The target is a ubiquitin-like domain-containing protein from Scenedesmaceae.

Target sequence: MDLGQLEATKAAWGDERAKEIAQEEGQDCSIVLQLPDGTQHPHTFKMGATVAYVKLQVEQAYSIPMGKQKLTTSQGKTLIDPLSLADCPGITPDAACLVLVSEIGE

Starting nanobody, numbered sequentially along the chain: DVQLVESGGGLVQAGGSLGLSCAASGTISSINLMGWYRQAPGKQREMVATSYSGGNTIYADSAKGRFTISRDNAKNTVYLQMNSLKPEDTAVYYCNYLQFGGSVVKGNYWGQGTQVTVSS

The two are predicted to dock like this:
Amino acid sequence: MDLGQLEATKAAWGDERAKEIAQEEGQDCSIVLQLPDGTQHPHTFKMGATVAYVKLQVEQAYSIPMGKQKLTTSQGKTLIDPLSLADCPGITPDAACLVLVSEIGE
Amino acid sequence: DVQLVESGGGLVQAGGSLGLSCAASGTISSINLMGWYRQAPGKQREMVATSYSGGNTIYADSAKGRFTISRDNAKNTVYLQMNSLKPEDTAVYYCNYLQFGGSVVKGNYWGQGTQVTVSS
Repeated sequence: MDLGQLEATKAAWGDERAKEIAQEEGQDCSIVLQLPDGTQHPHTFKMGATVAYVKLQVEQAYSIPMGKQKLTTSQGKTLIDPLSLADCPGITPDAACLVLVSEIGE
Repeated sequence: DVQLVESGGGLVQAGGSLGLSCAASGTISSINLMGWYRQAPGKQREMVATSYSGGNTIYADSAKGRFTISRDNAKNTVYLQMNSLKPEDTAVYYCNYLQFGGSVVKGNYWGQGTQVTVSS
């Protein structure tokens, strides 16, 4: 298969399939979520998961509405919903990453 | 698939106002997050305002008090009214649509972007 056919094959099905399975792709990433009460909760996510997916899991586990969540790294970088963890500055599969969860309007 | 059509960008003087719209079409979910993000040259894309289908909205600190996001769920359209514009608001503004299903993200779609230029 030459390079052009490979690229055409990825283009033909990559967008829809990638969107449907993004949270299941990539290396494992250890995320320690620090909640607004200061407690820390270890989680594992795939590096292909979006920040929005992480917020949805936080809502389901801790009852913080995802629309009220702000996630920041220990370096103060705000994580934005549509980005994958692989695209977030300060997130790496090589070590556990501390992510602060704050509630908007506090 | 979901397609997004942004409109409303352009050139405006500082202190002026501009309205953006983003219409989503295709396979639309009842539970979604639509929002506006912007990227100035050489900078990372940043959130401006988001609107959850359940009614919650979030604004960046730089947008609070000046920008208003609203949505029309019947048209699957989100709007950004930008008032008191400043030169630092100059950027390409992107619409994003996040589609949810159950406990997962089912889709993540970006518009092509619309340029907003604020002259001093």

All structures and binding outcomes here come from computation rather than measurement.

The I58->N variant is built from the starting design and is predicted to be the stronger binder. In CDR2, asparagine keeps the contact that isoleucine makes with target I104, while binder K106 gains one with target E20. A polar side chain may suit this site better, although the local contacts do not explain the gain. This variant becomes the incumbent, the best design so far.

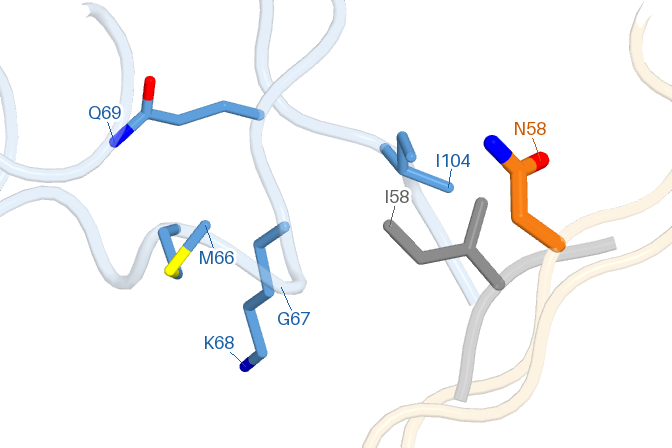
I58->N near target G67 and I104, with the old side chain gray, the new one orange and target residues blue. In every panel, a dashed line is a polar contact in that particular model; some don't hold up in repeat predictions, and the text doesn't count them.

The N108->Q variant's predicted binding falls far below the incumbent's. N108, in CDR3, lies against target P82 and hydrogen-bonds to its backbone, and also makes a backbone hydrogen bond to target K19. With glutamine, no reliable bound arrangement emerges. The extra methylene probably disturbs a closely spaced fit.

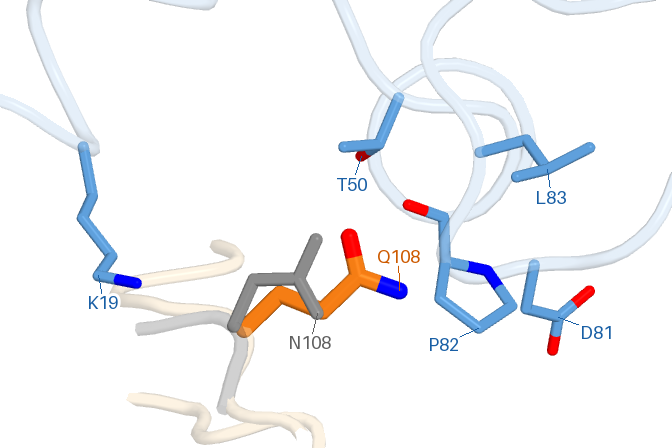
N108->Q laid onto the earlier pose, near target K19 and P82.

L98->S in CDR3 strongly disfavors predicted binding. Leucine rests against target D81 and P82, whereas the serine variant cannot be placed with confidence. A small, polar side chain likely leaves the proline ring poorly covered.

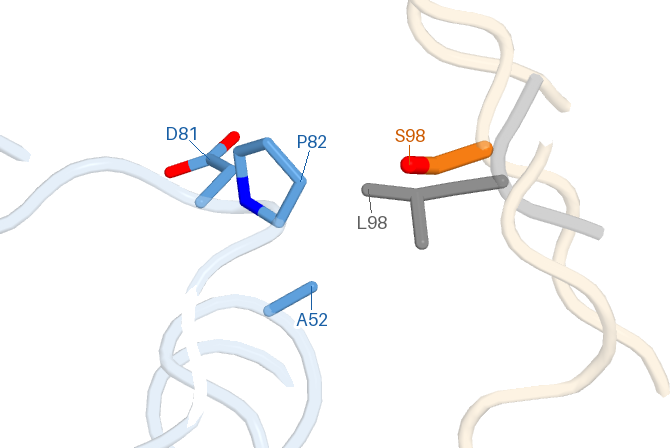
L98->S near target A52, D81 and P82.

The V105->T variant appears in the model to bind far less strongly than the incumbent. This CDR3 valine contacts target A52 and Y53, and its backbone hydrogen-bonds to target Q23. Threonine has nearly the same shape, yet yields no dependable complex, suggesting that a hydroxyl is a poor replacement for a methyl against this nonpolar helical patch.

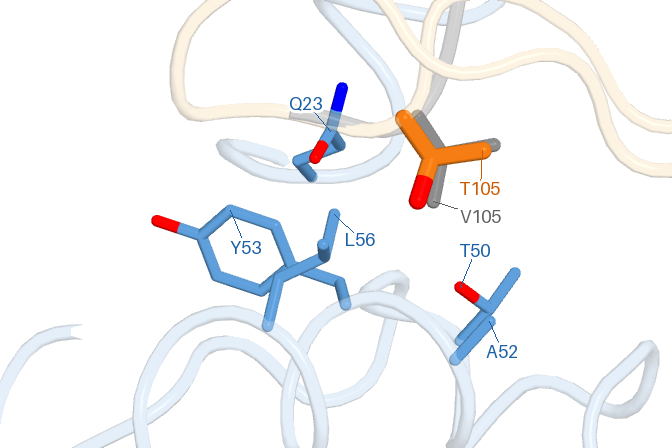
V105->T laid onto the earlier pose, near target Q23, A52 and Y53.

The G107->L variant, built from the incumbent, is predicted to be much the weaker binder. G107 in CDR3 only grazes target K19, and with leucine the binding mode becomes uncertain. Glycine may matter for the space it leaves or the backbone angles it permits.

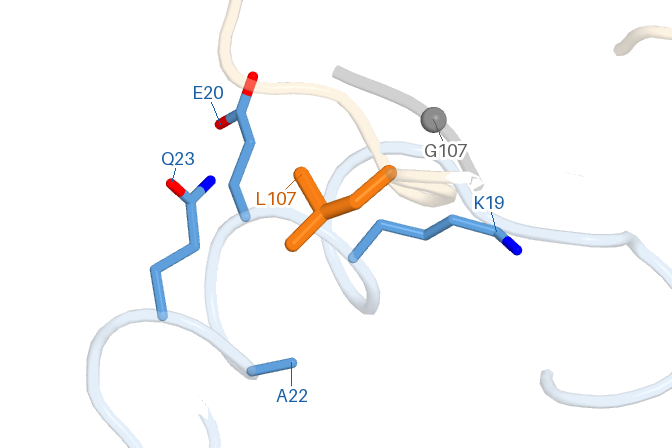
G107->L laid onto the earlier pose, near target K19 and E20.

The G107->W variant also greatly underperforms the incumbent in predicted binding. A large aromatic ring replaces glycine's light touch on target K19, and no trustworthy placement results. Crowding or loop strain could again be responsible.

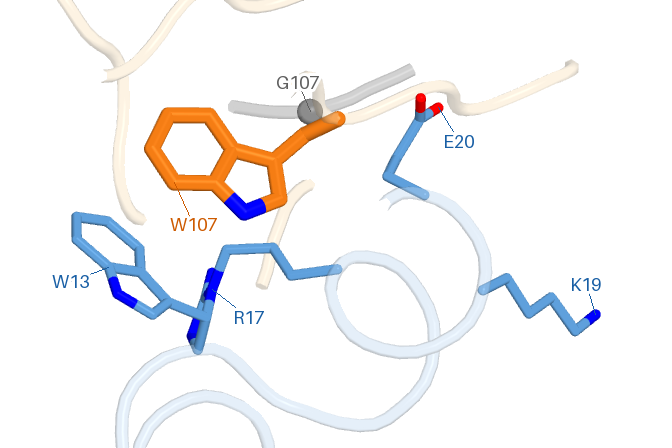
G107->W near target W13, R17, K19 and E20.

Together, N58->E, L98->F and V105->Y strongly disfavor predicted binding. They introduce a negative charge beside target I104 and aromatic rings where smaller aliphatic side chains meet target P82, A52 and Y53. The complex is no longer well defined. Excess bulk is a plausible cause, but no single substitution can be blamed.

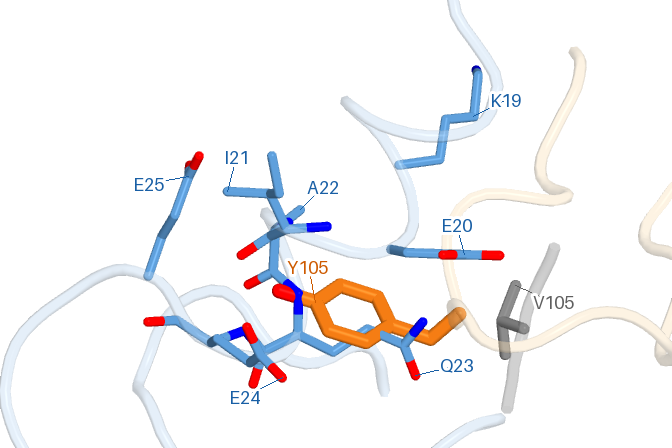
V105->Y laid onto the earlier pose, near target residues K19 through E25.

The variant combining L33->F, Y52->H and L98->T is expected to bind far less strongly than the incumbent. L33 in CDR1 contacts target D81, Y52 in CDR2 contacts target M66, and L98 covers target D81 and P82. No convincing arrangement survives the changes. Threonine at 98 echoes the earlier serine, though its effect cannot be separated from the others.

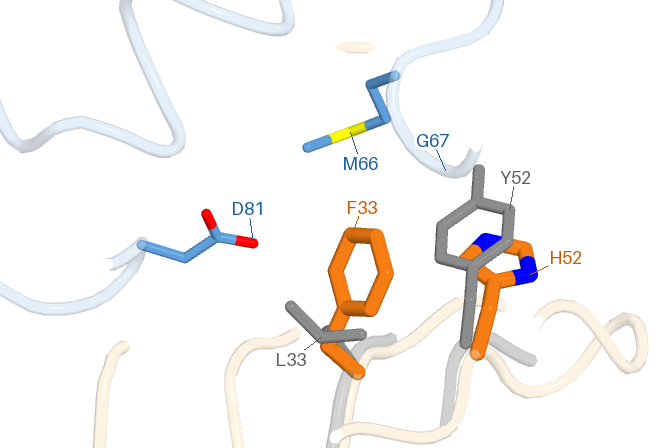
L33->F and Y52->H laid onto the earlier pose, near target M66, G67 and D81.

The S103->H variant, made from the incumbent, is predicted to be neither stronger nor weaker. At this CDR3 position, histidine preserves serine's backbone hydrogen bond to target Q57 and its contact with target Q60. Binder V104 gains contact with target Y53, while binder K106 loses target E20. A bond made through the backbone can survive a change of side chain, which may explain the tolerance. The incumbent keeps serine.

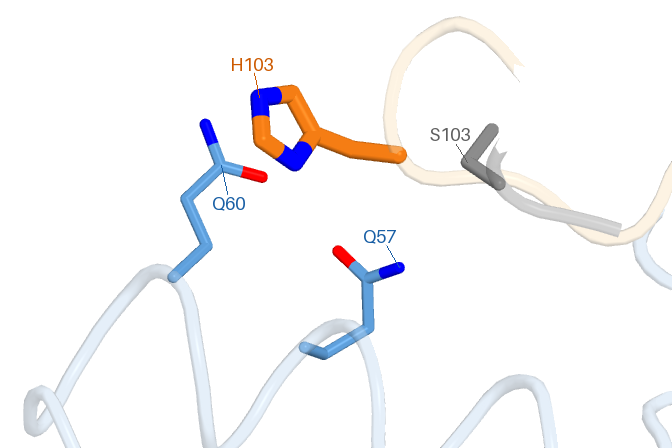
S103->H near target Q57 and Q60.

The G107->D variant's modelled binding falls well short of the incumbent's. Aspartate might be expected to pair with target K19, which glycine brushes, but the model finds no reliable complex. Since aliphatic, aromatic and acidic replacements all fare badly, the difficulty probably lies in having a sizable side chain here.

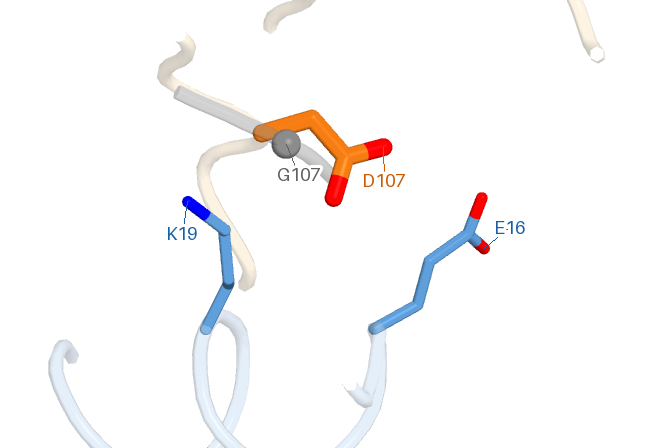
G107->D laid onto the earlier pose, near target E16 and K19.

V104->T in CDR3 has a neutral influence on predicted binding. Valine only skims target Q23, Y53 and L56, whereas threonine hydrogen-bonds to Q23. Binder D1 also comes near the like-charged target E16. The new bond may be offset by that repulsion or by the cost of displacing water, and the substitution is not retained.

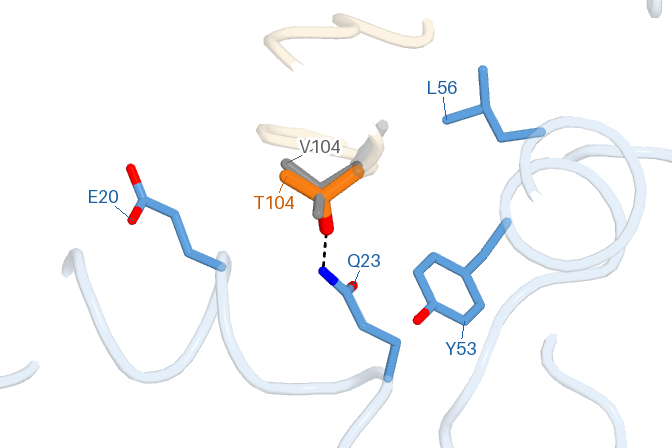
V104->T near target Q23, Y53 and L56.

The variant combining N56->Y, S103->N and V104->A is predicted to bind far more strongly than the incumbent. In CDR2, N56 contacts only target G67, while tyrosine spreads across P65, G67 and K68. N103 hydrogen-bonds to target Q57 and stays against Q60, and A104 remains as marginal to the interface as valine. Elsewhere, binder Y52 gains a hydrogen bond to target D81, and binder F100 loses contact with target L56. The broad tyrosine ring is a plausible source of the gain, but its contribution is not isolated. All three substitutions pass into the new incumbent.

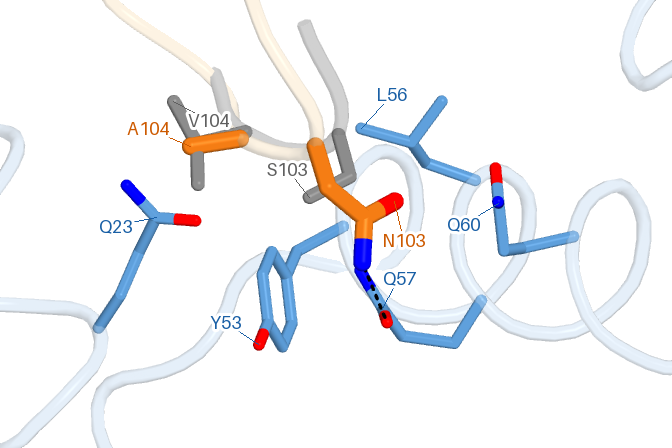
S103->N and V104->A near target Q23, Y53, Q57 and Q60.

The variant with L98->A, F100->L and V105->D, built from this incumbent, is predicted to be much the weaker binder. All three original CDR3 residues touch target A52, with L98 also reaching target D81 and P82, F100 reaching M66, and V105 reaching Y53. Their replacement leaves the binding mode unresolved. Shrinking two side chains and charging the third probably dismantles a hydrophobic cluster, though the individual costs are unknown.

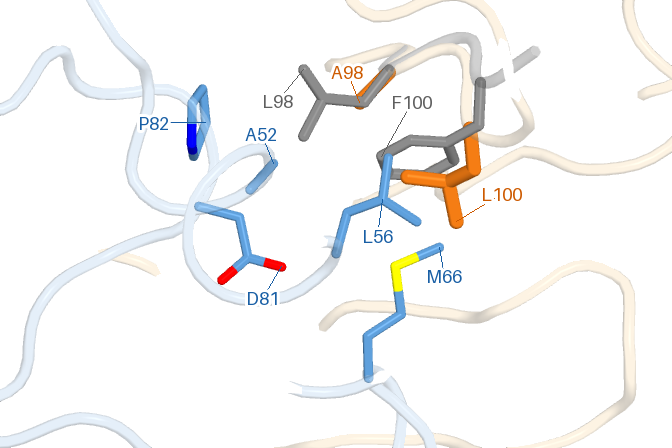
F100->L and L98->A laid onto the earlier pose, near target A52, M66 and P82.

The N108->Q variant of the present incumbent underperforms it in predicted binding. Glutamine keeps the hydrogen bond to the backbone of target P82, leans on that residue and forms a backbone-to-backbone bond with target K19, but the nanobody shifts. Framework residues R45 and W110 meet target W13, while binder L98 leaves target A52 and binder K106 loses its salt bridge to target E20. The longer amide seems to fit only at the expense of other contacts.

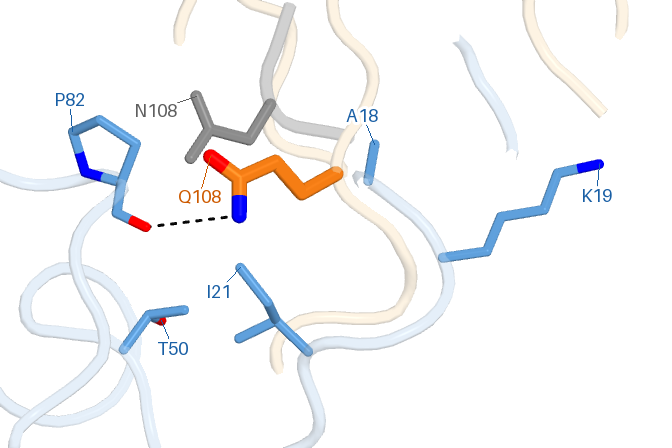
N108->Q near target K19, I21 and P82.

G107->W on the same incumbent disfavors predicted binding. Where glycine scarcely reaches target K19, tryptophan lies against both K19 and E20, and the nanobody again moves. Binder K106 and N108 form backbone bonds with target I21 and K19, respectively, and N108 also touches I21. However, binder Y52 loses its contact with target G67 and its bond to D81, and binder L98 loses target A52. Making room for the ring apparently costs more than it returns.

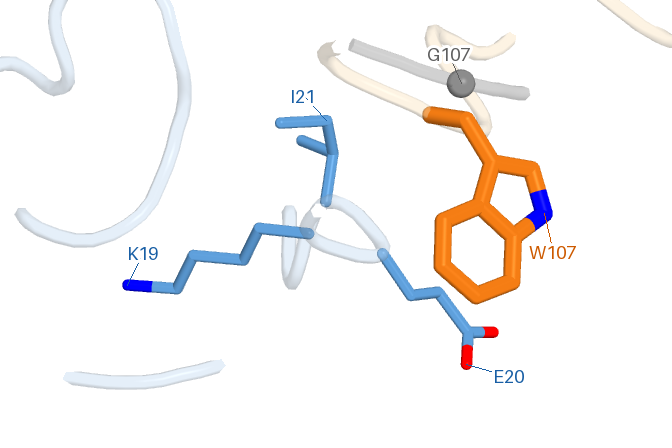
G107->W near target K19, E20 and I21.

The L98->I variant appears in the model to bind more strongly than the incumbent. Isoleucine touches the same target residues as leucine: A52, D81 and P82. The contacts alone do not explain the gain, but branching nearer the backbone may improve the fit while preserving size and hydrophobicity. This variant becomes the incumbent.

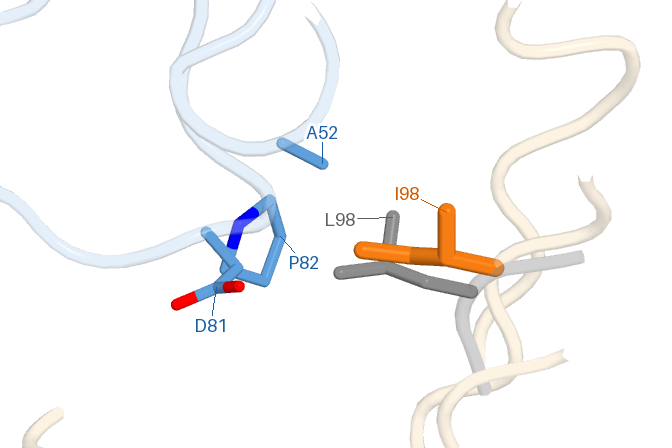
L98->I near target A52, D81 and P82.

The G101->A variant, built from that incumbent, is predicted to be neither stronger nor weaker. Neither residue makes lasting contact with the target, so this part of CDR3 seems to accept a methyl group without benefit. Glycine is retained.

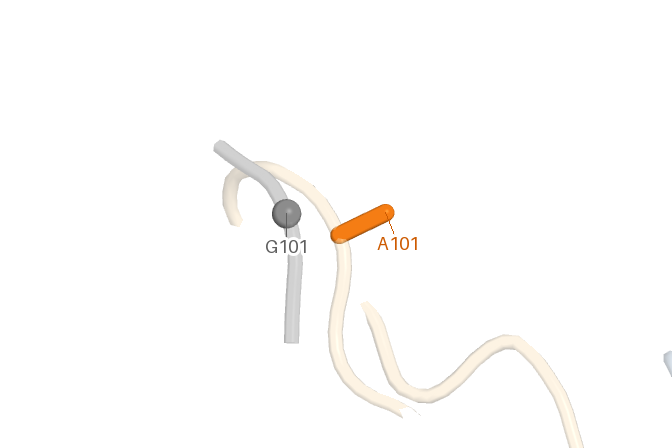
G101->A, with no target residue close enough to be drawn.

The best design overall carries I58->N, N56->Y, S103->N, V104->A and L98->I. It has a confidently modelled interface and is predicted to bind far more strongly than the starting nanobody.

Final sequence: DVQLVESGGGLVQAGGSLGLSCAASGTISSINLMGWYRQAPGKQREMVATSYSGGYTNYADSAKGRFTISRDNAKNTVYLQMNSLKPEDTAVYYCNYIQFGGNAVKGNYWGQGTQVTVSS

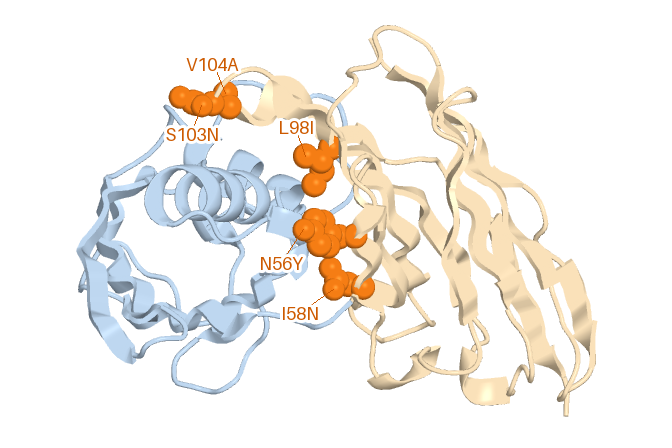
The final complex, with the target pale blue, the binder pale orange and side chains that differ from the start shown as orange spheres.

Against this target, the predictions favor nonpolar coverage of its A52, Y53, M66 and P82. Binder position 98 does best with isoleucine and 105 with valine, alongside F100, which is never varied alone. Binder Y37, N96 and W110 also surround target P82, and L33 meets target D81. Binder position 108 favors the short amide of asparagine for bonding to the P82 backbone, and 107 favors glycine.

In CDR2, the favored design lays Y52 and Y56 over the target's P65 to K68 stretch, while N58 touches target I104 and hydrogen-bonds to the backbone of target G67. Binder N103 bonds to target Q57 and Q60, although 103, like 101 and 104, tolerates some change. The predictions argue against polar replacements at binder positions 98 and 105, sizable side chains at 107, a longer amide at 108, and new contacts that pull the nanobody away from those it already makes.